# Antibody mutations at the interface with a YCII-related domain-containing protein

Target, a YCII-related domain-containing protein: MSKFIVMYHARAPYMQMMQEMGATQEDMQAQMQAWMEWAGRCGDVLPEMGGPMVGNLKLTNAGSSASDRNVVGYSILEAENMAGAQAILEDHPHFKLDPSCEIEVHEVMNMPGQG

Starting antibody Fv, with each chain numbered sequentially: VH: QVQLQESGPGLVAPSQSLSITCTVSGFSPYNYFVNWVRQPPGKGLEWLGMIMFGIFFFYNSALKSRLSISKDNSKSQVFLKMNSLHTDDTARYYCARIDIIKIDYWGQGTTVTVSS VL: DIVLTQSPASLSASVGETVTITCRASGNPSKFLAWYQQKQGKSPQLLVYYGSKLADGVPSRFSGSGSGTQYSLKINSLQPDDFGSYYCQHQSPTSTFGGGTKLEIK

Predicted complex (target, then binder):
Amino acid sequence: MSKFIVMYHARAPYMQMMQEMGATQEDMQAQMQAWMEWAGRCGDVLPEMGGPMVGNLKLTNAGSSASDRNVVGYSILEAENMAGAQAILEDHPHFKLDPSCEIEVHEVMNMPGQG
Amino acid sequence: QVQLQESGPGLVAPSQSLSITCTVSGFSPYNYFVNWVRQPPGKGLEWLGMIMFGIFFFYNSALKSRLSISKDNSKSQVFLKMNSLHTDDTARYYCARIDIIKIDYWGQGTTVTVSS
Amino acid sequence: DIVLTQSPASLSASVGETVTITCRASGNPSKFLAWYQQKQGKSPQLLVYYGSKLADGVPSRFSGSGSGTQYSLKINSLQPDDFGSYYCQHQSPTSTFGGGTKLEIK
């Protein structure tokens, strides 16, 4: 089993997108229920559901600036390989919120001697 | 280490408002859900509401018109406000952390008595 | 909203006995069902989540089971420290608790 970093991309943070769409509390509840149902289907292979993120900072040797990577949330998954991680993310509720929503997945390499 | 601690007014008059503070440490409200639960004396647990991911708010439908939850991230605090209090709102009030599918850490609770 | 009905409301048993507490849901909670123990004057503590998974540090004499709308908490070899109140809970974006079961030692 390997760990996978799941990064959720979108044009704006979740709260901002929901507000711009005029989402009611019922709409927000339905969206969160979809996330919880996905998380429940994952069970133990989702050690960290993660959460929404804001304040994208880029740091370089020359200083800091706003990041343009549009990462608005994350999760941590466990799977045998990338194809397994991809299958877990099929029909993920993030895709249904806005056309800009995308998911980026990275495999964490196991270092020698780590348990 | 994960800690949650409630701080409230103790005694409040009927028709007034209740405000309780949950101070959290050892986790970020953005990464975990914070629930509010109350327990009247000698009775069972009643869920009041939740803040999810630090930005989504959900309430017990029977109490929704009287409840609001807010936060102050700079102080690691979550607040519960309840308006138009009745004596039936006398209870021990808990804040608790929820992981995806479980409430894994509870505060010790704070007792609020609604009485003239 | 799912309503949870616990039975029995109270139960007396002796040390060493095995007891079972049930929780019936008005709709399918899809295994998003947890069990909590509350000792007198203390905060609740998680025992079981996702229907059957034991929380860290909980003795293996506790077990949860169930499917569909019916779930159970079983306590094998009852110990003196096990008496108190037990609650089932369903978690969605909202949450619901059962009415509780008070376990008293004979």

All structures and binding effects described here are predicted by computation, and none has been measured.

## Light Phe32 and the heavy-chain aromatics

The prediction for heavy Phe33Tyr/light Phe32Asp is that binding goes down. In the starting sequence, which is the first working design, heavy Phe33 grazes target Met49 and light Phe32 lies against target Glu37. The mutant cannot be placed reliably, so its contacts are unknown. An aspartate beside Glu37 may be repelled, though the heavy mutation could also contribute.

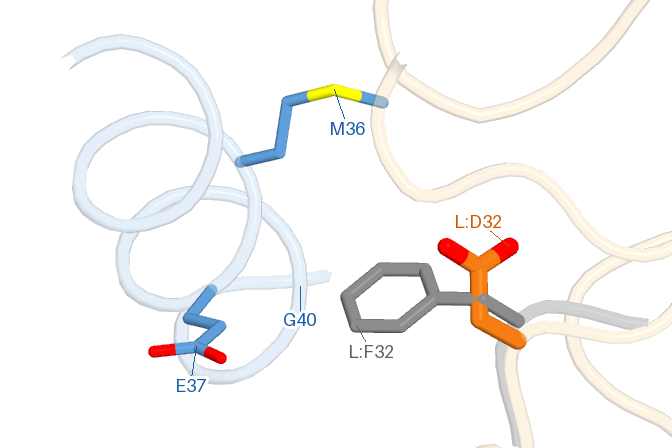
Light Phe32Asp is overlaid on the earlier pose near target Met36, Glu37 and Gly40, with the old side chain gray, the new one orange and the target blue. These views use one predicted model apiece and draw its polar contacts as dashes; the text goes by what most predictions agree on, which may be fewer bonds.

Following heavy Phe53Leu/Ile55Phe/light Phe32Tyr, the target is predicted to be bound less well than by the working design. Heavy Phe53 normally rests on target Met32, Met49, Gly51 and Pro52, heavy Ile55 on target Met15, and light Phe32 on target Glu37. Again no dependable pose emerges. Leucine may cover the first patch too sparsely, but the three changes cannot be separated.

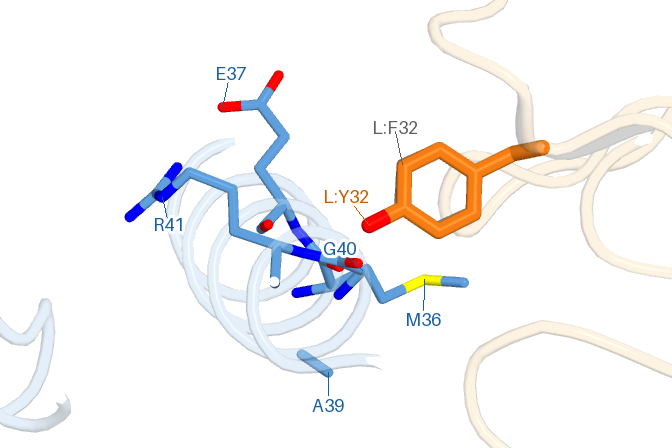
Light Phe32Tyr is overlaid on the earlier pose near target Met36, Glu37, Gly40 and Arg41.

Heavy Phe56Val/light Phe32Arg rates as neutral for predicted binding. The smaller heavy Val56 keeps target Met28 but no longer reaches Met32. Light Arg32 trades target Glu37 for Met36 and forms no salt bridge, while light Pro93 loses target Gln29. A positive charge in this neighborhood does not guarantee an ion pair.

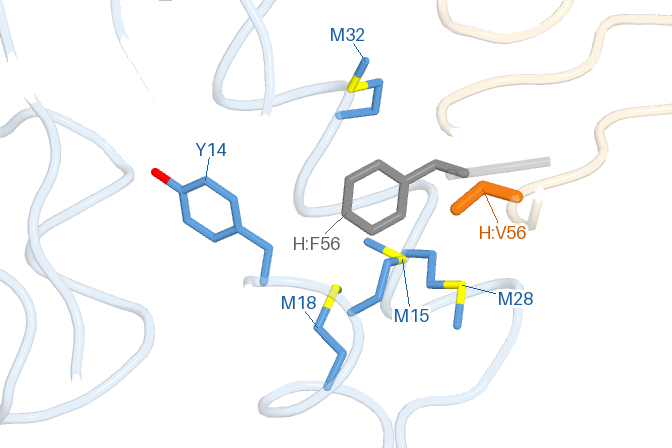
Heavy Phe56Val is shown with target Met15, Met28 and Met32.

## Light Tyr50 and the surrounding loops

For heavy Ile100Met/light Tyr50Thr, predicted binding is flat. Heavy Met100 keeps the hydrophobic contact with target Met49 and gives up Ala39. Neither residue at light 50 touches the target consistently, which may explain why removing the ring is tolerated.

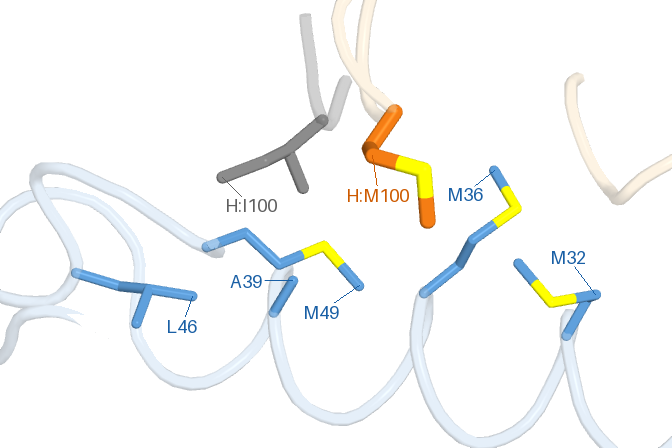
Heavy Ile100Met is shown with target Met36, Ala39 and Met49.

After heavy Asn31Ser/light Tyr50Trp/Thr94Pro, the target is expected to be bound about as well as by the working design. Heavy Ser31 preserves the hydrogen bond to target Tyr74, light Trp50 newly reaches target Glu37 and Gly40, and light Pro94 skims target Gln29 as threonine did. The pose shifts, adding a hydrogen bond from light Lys53 to the target Gly40 backbone but pulling heavy Ile55 off target Met15, and heavy Phe58 and light Pro93 off target Gln29. The gains and losses appear to cancel.

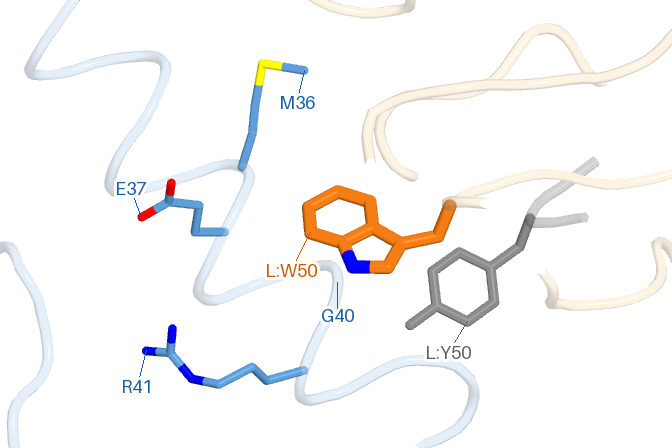
Light Tyr50Trp is shown with target Glu37 and Gly40.

Heavy Phe33Arg/Phe57Tyr/light Thr94Tyr counts as a predicted loss for binding. The original residues only brush target Met49, Gln25 and Gln29, respectively, and the mutant's pose is too uncertain to interpret. Both polar replacements of heavy Phe33 occur in poorer mutants, suggesting a nonpolar preference beside target Met49, although neither is tested alone.

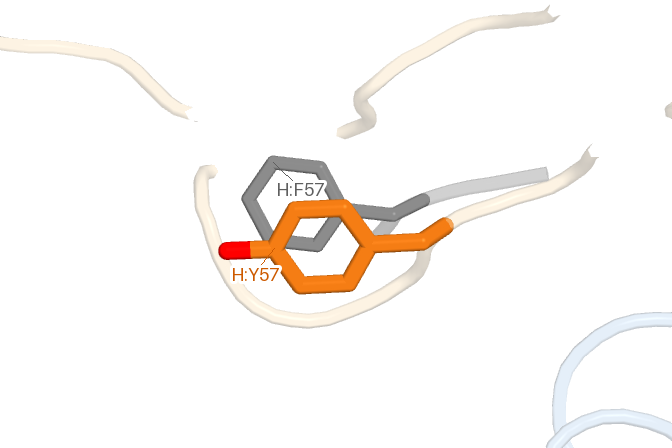
Heavy Phe57Tyr is overlaid on the earlier pose, with no target residue close enough to draw.

The call for heavy Phe56Leu/light Tyr50Phe/Pro93Arg is lower predicted binding. Heavy Phe56 had covered target Met28 and Met32, while light Tyr50 had no stable partner. Light Pro93 had fitted against target Gln29, Met32 and Gln33, where a long, charged arginine may suit less well than a compact ring. Without a reliable mutant pose, this remains conjecture.

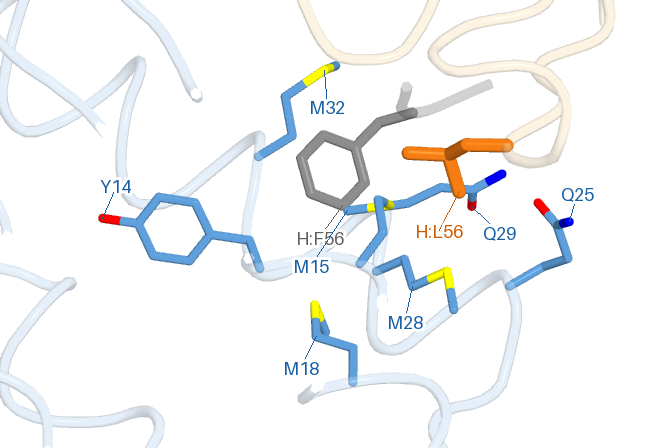
Heavy Phe56Leu is shown with target Met15, Met28 and Met32.

## The CDR1 loops and heavy CDR2

With heavy Pro29Leu/Asn31Ser/light Gln91Glu, modelled binding roughly matches that of the working design. Heavy position 29 stays out of contact, heavy Ser31 here lacks the hydrogen bond to target Tyr74, and light Glu91 retains only a trace of the packing on target Met36. The lost interactions seem to contribute little.

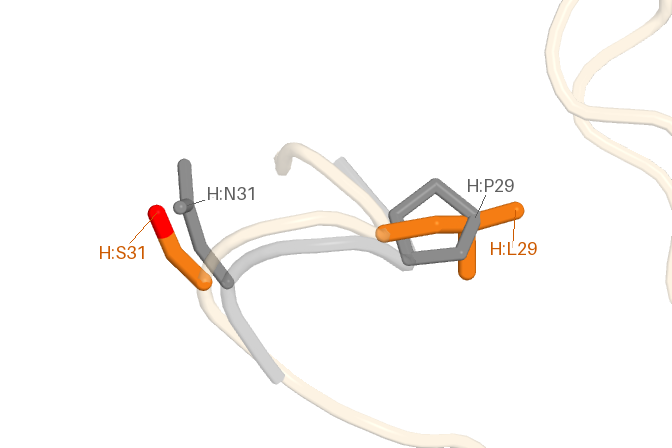
Heavy Asn31Ser and Pro29Leu are shown with the old binder overlaid on the new pose and no target residue near enough to draw.

Heavy Phe53Trp/light Ser30Lys is a large predicted win for binding and becomes the working design. Heavy Trp53 spreads a broader ring over the same target Met32, Met49, Gly51 and Pro52, a patch where glycine leaves the backbone accessible to a flat side chain. Light Lys30 forms a salt bridge with target Glu37, where serine had no lasting contact. Heavy Tyr30 also settles onto target Gly51 and Tyr74. Better packing and charge pairing may both contribute.

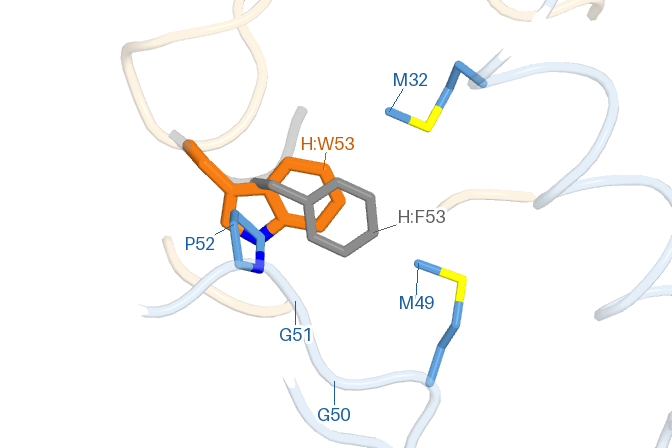
Heavy Phe53Trp is shown with target Met32, Met49, Gly50, Gly51 and Pro52.

The prediction for heavy Tyr59Leu/light Phe32His/Tyr50Phe is a steep fall in binding. Heavy 59 loses its faint contact with target Gln25. Light His32 keeps target Met36 and hydrogen-bonds to its backbone, but leaves Glu37. Light Phe50 lies on target Ala39, Gly40 and Gly43, without the hydroxyl that bonds to the Gly40 backbone in the current working design. The pose moves, taking heavy Tyr30 off target Gly51 and Tyr74 and heavy Trp53 off Met32, which plausibly outweighs the new contacts.

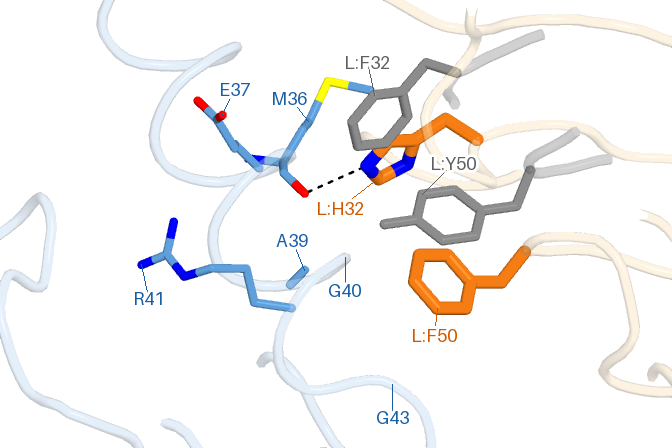
Light Phe32His and Tyr50Phe are shown with target Met36, Glu37, Ala39, Gly40 and Gly43.

## Light CDR3 and the heavy-chain loops

Following heavy Ile98Leu/light Thr94Ile, the target is predicted to be bound better than by the working design, and both mutations are kept. Light Ile94 replaces a hydrogen bond to target Gln29 with packing against it. Heavy 98 has no persistent target contact before or after, so any effect is probably indirect. Elsewhere, heavy Trp53 gains a hydrogen bond to the target Gly50 backbone, and heavy Ile100 picks up target Ala39.

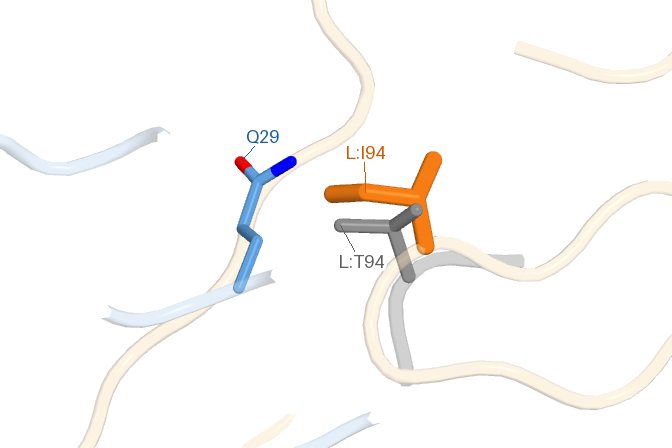
Light Thr94Ile is shown with target Gln29.

Heavy Phe56Leu/light Phe32Leu/Ser92Arg rates as a predicted gain for binding and is carried forward. Heavy Leu56 keeps target Met15 and Met32 while releasing Met28, so this mutation, seen earlier in a poorer mutant, is at least tolerable here. Light Leu32 preserves the packing on target Met36 and Glu37. Where light Ser92 only grazed Met36, Arg92 lies along target Gln33 and Glu37 and takes over the salt bridge from light Lys30. Heavy Phe33, Ile55 and Ile101 gain target Met49, Met15 and Gly40, respectively, although heavy Ile100 loses Met36 and Ala39. The benefit may be spread across the interface.

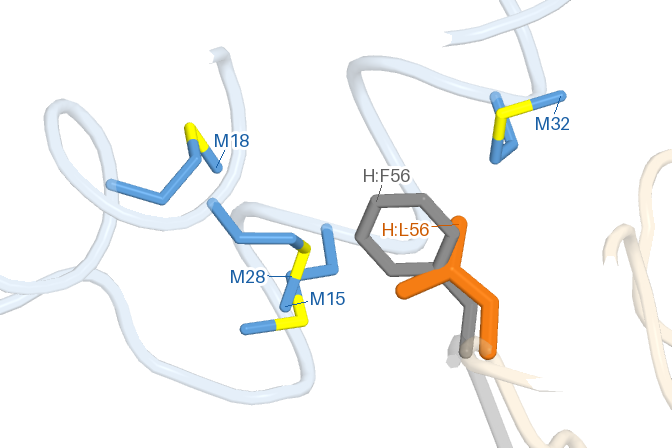
Heavy Phe56Leu is shown with target Met15, Met18, Met28 and Met32.

For heavy Tyr30Gln/Met52Gln/light Pro93Glu, predicted binding drops sharply. Heavy Gln30 forfeits the tyrosine's hydrogen bonding to the backbone of target Gly51 and Pro52, along with its packing on Gly51 and Tyr74. Heavy Gln52 largely withdraws from target Met32. Light Glu93 packs against target Gln33 and bonds to it through its own backbone, but abandons Gln29 and Met32. In the shifted pose, heavy Trp53 loses target Met49 and Gly50. These polar side chains probably fit the largely nonpolar surface poorly.

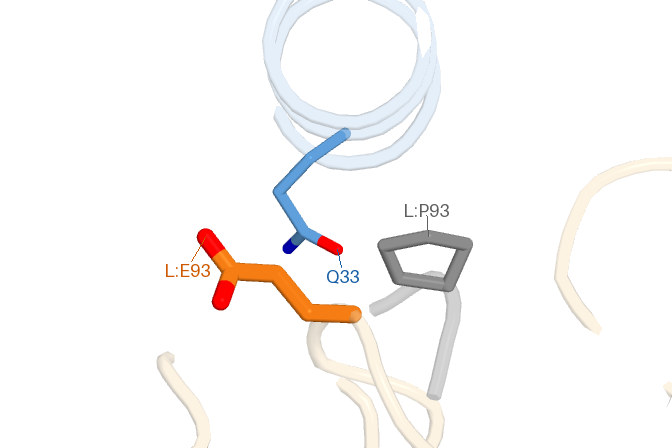
Light Pro93Glu is shown with target Gln33, with the old binder overlaid on the new pose.

After heavy Ile101His/light Arg92Ser, the target is expected to be bound about as well as by the working design. Light Ser92 gives up the salt bridge to target Glu37. Heavy His101 moves from target Gly40 to Ala39, Gly43 and Leu46, hydrogen-bonding to the Leu46 backbone. Either histidine compensates or the salt bridge matters only modestly.

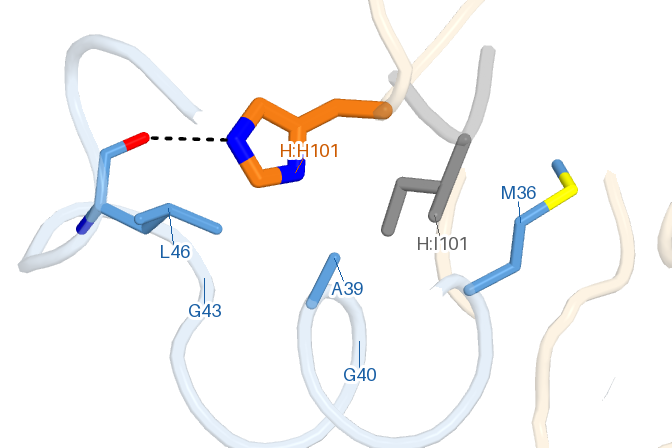
Heavy Ile101His is shown with target Ala39, Gly40, Gly43 and Leu46.

Heavy Tyr30Gln/Phe58Ser/light Arg92Asp is a large predicted loss for binding. Heavy Gln30 again disengages, and heavy Trp53 again loses target Met49 and Gly50. Heavy Ser58 is too small to reproduce the ring's packing on target Gln29 and Met32. Light Asp92 removes the salt bridge and brings a like charge near target Glu37. Heavy Tyr30Gln recurs in two much poorer mutants, which implicates it without isolating it.

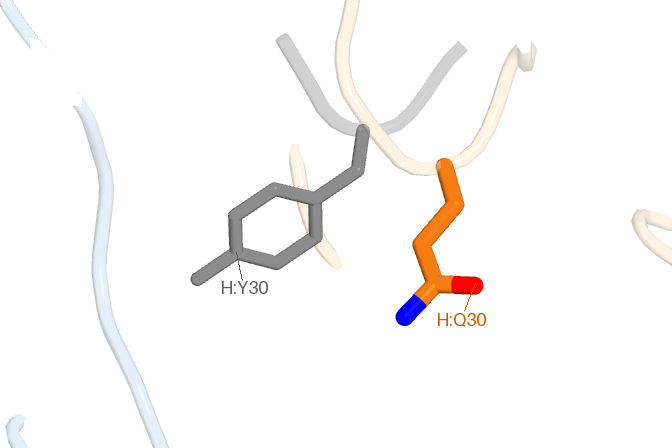
Heavy Tyr30Gln is shown with the old binder overlaid on the new pose and no target residue within drawing range.

## The interface as a whole

The best design carries heavy Phe53Trp/Phe56Leu/Ile98Leu and light Ser30Lys/Phe32Leu/Ser92Arg/Thr94Ile. It has a confidently modelled interface and is predicted to bind far better than the starting antibody.

Final sequence: VH: QVQLQESGPGLVAPSQSLSITCTVSGFSPYNYFVNWVRQPPGKGLEWLGMIMWGILFFYNSALKSRLSISKDNSKSQVFLKMNSLHTDDTARYYCARLDIIKIDYWGQGTTVTVSS VL: DIVLTQSPASLSASVGETVTITCRASGNPKKLLAWYQQKQGKSPQLLVYYGSKLADGVPSRFSGSGSGTQYSLKINSLQPDDFGSYYCQHQRPISTFGGGTKLEIK

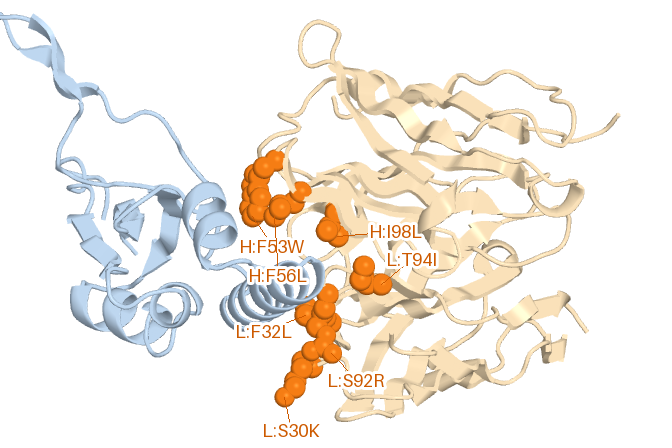
The final complex is shown with the target pale blue, the binder pale orange and the side chains that differ from the start as orange spheres.

Although no mutation is tested alone, the predictions favor broad aromatics on the target's Met49–Pro52 loop: heavy Trp53 and Tyr30 both pack there and hydrogen-bond to its backbone. They favor nonpolar cover for the target's methionines, with heavy Met52, Leu56, Phe58 and light Pro93 around Met32, heavy Ile55 on Met15, heavy Phe33 and Ile100 on Met49, and light Leu32 on Met36. Light Ile94 suits target Gln29, and a long positive side chain at light 30 or 92 suits Glu37, though the salt bridge does not appear indispensable. Heavy 31, 100 and 101 tolerate some variation.

The predictions disfavor acidic residues near target Glu37, polar replacements around Met32 and Met49, and smaller side chains at heavy 30, 53 and 58. New contacts appear to be of little value when they come with a shift that pulls heavy Tyr30 or Trp53 from its place.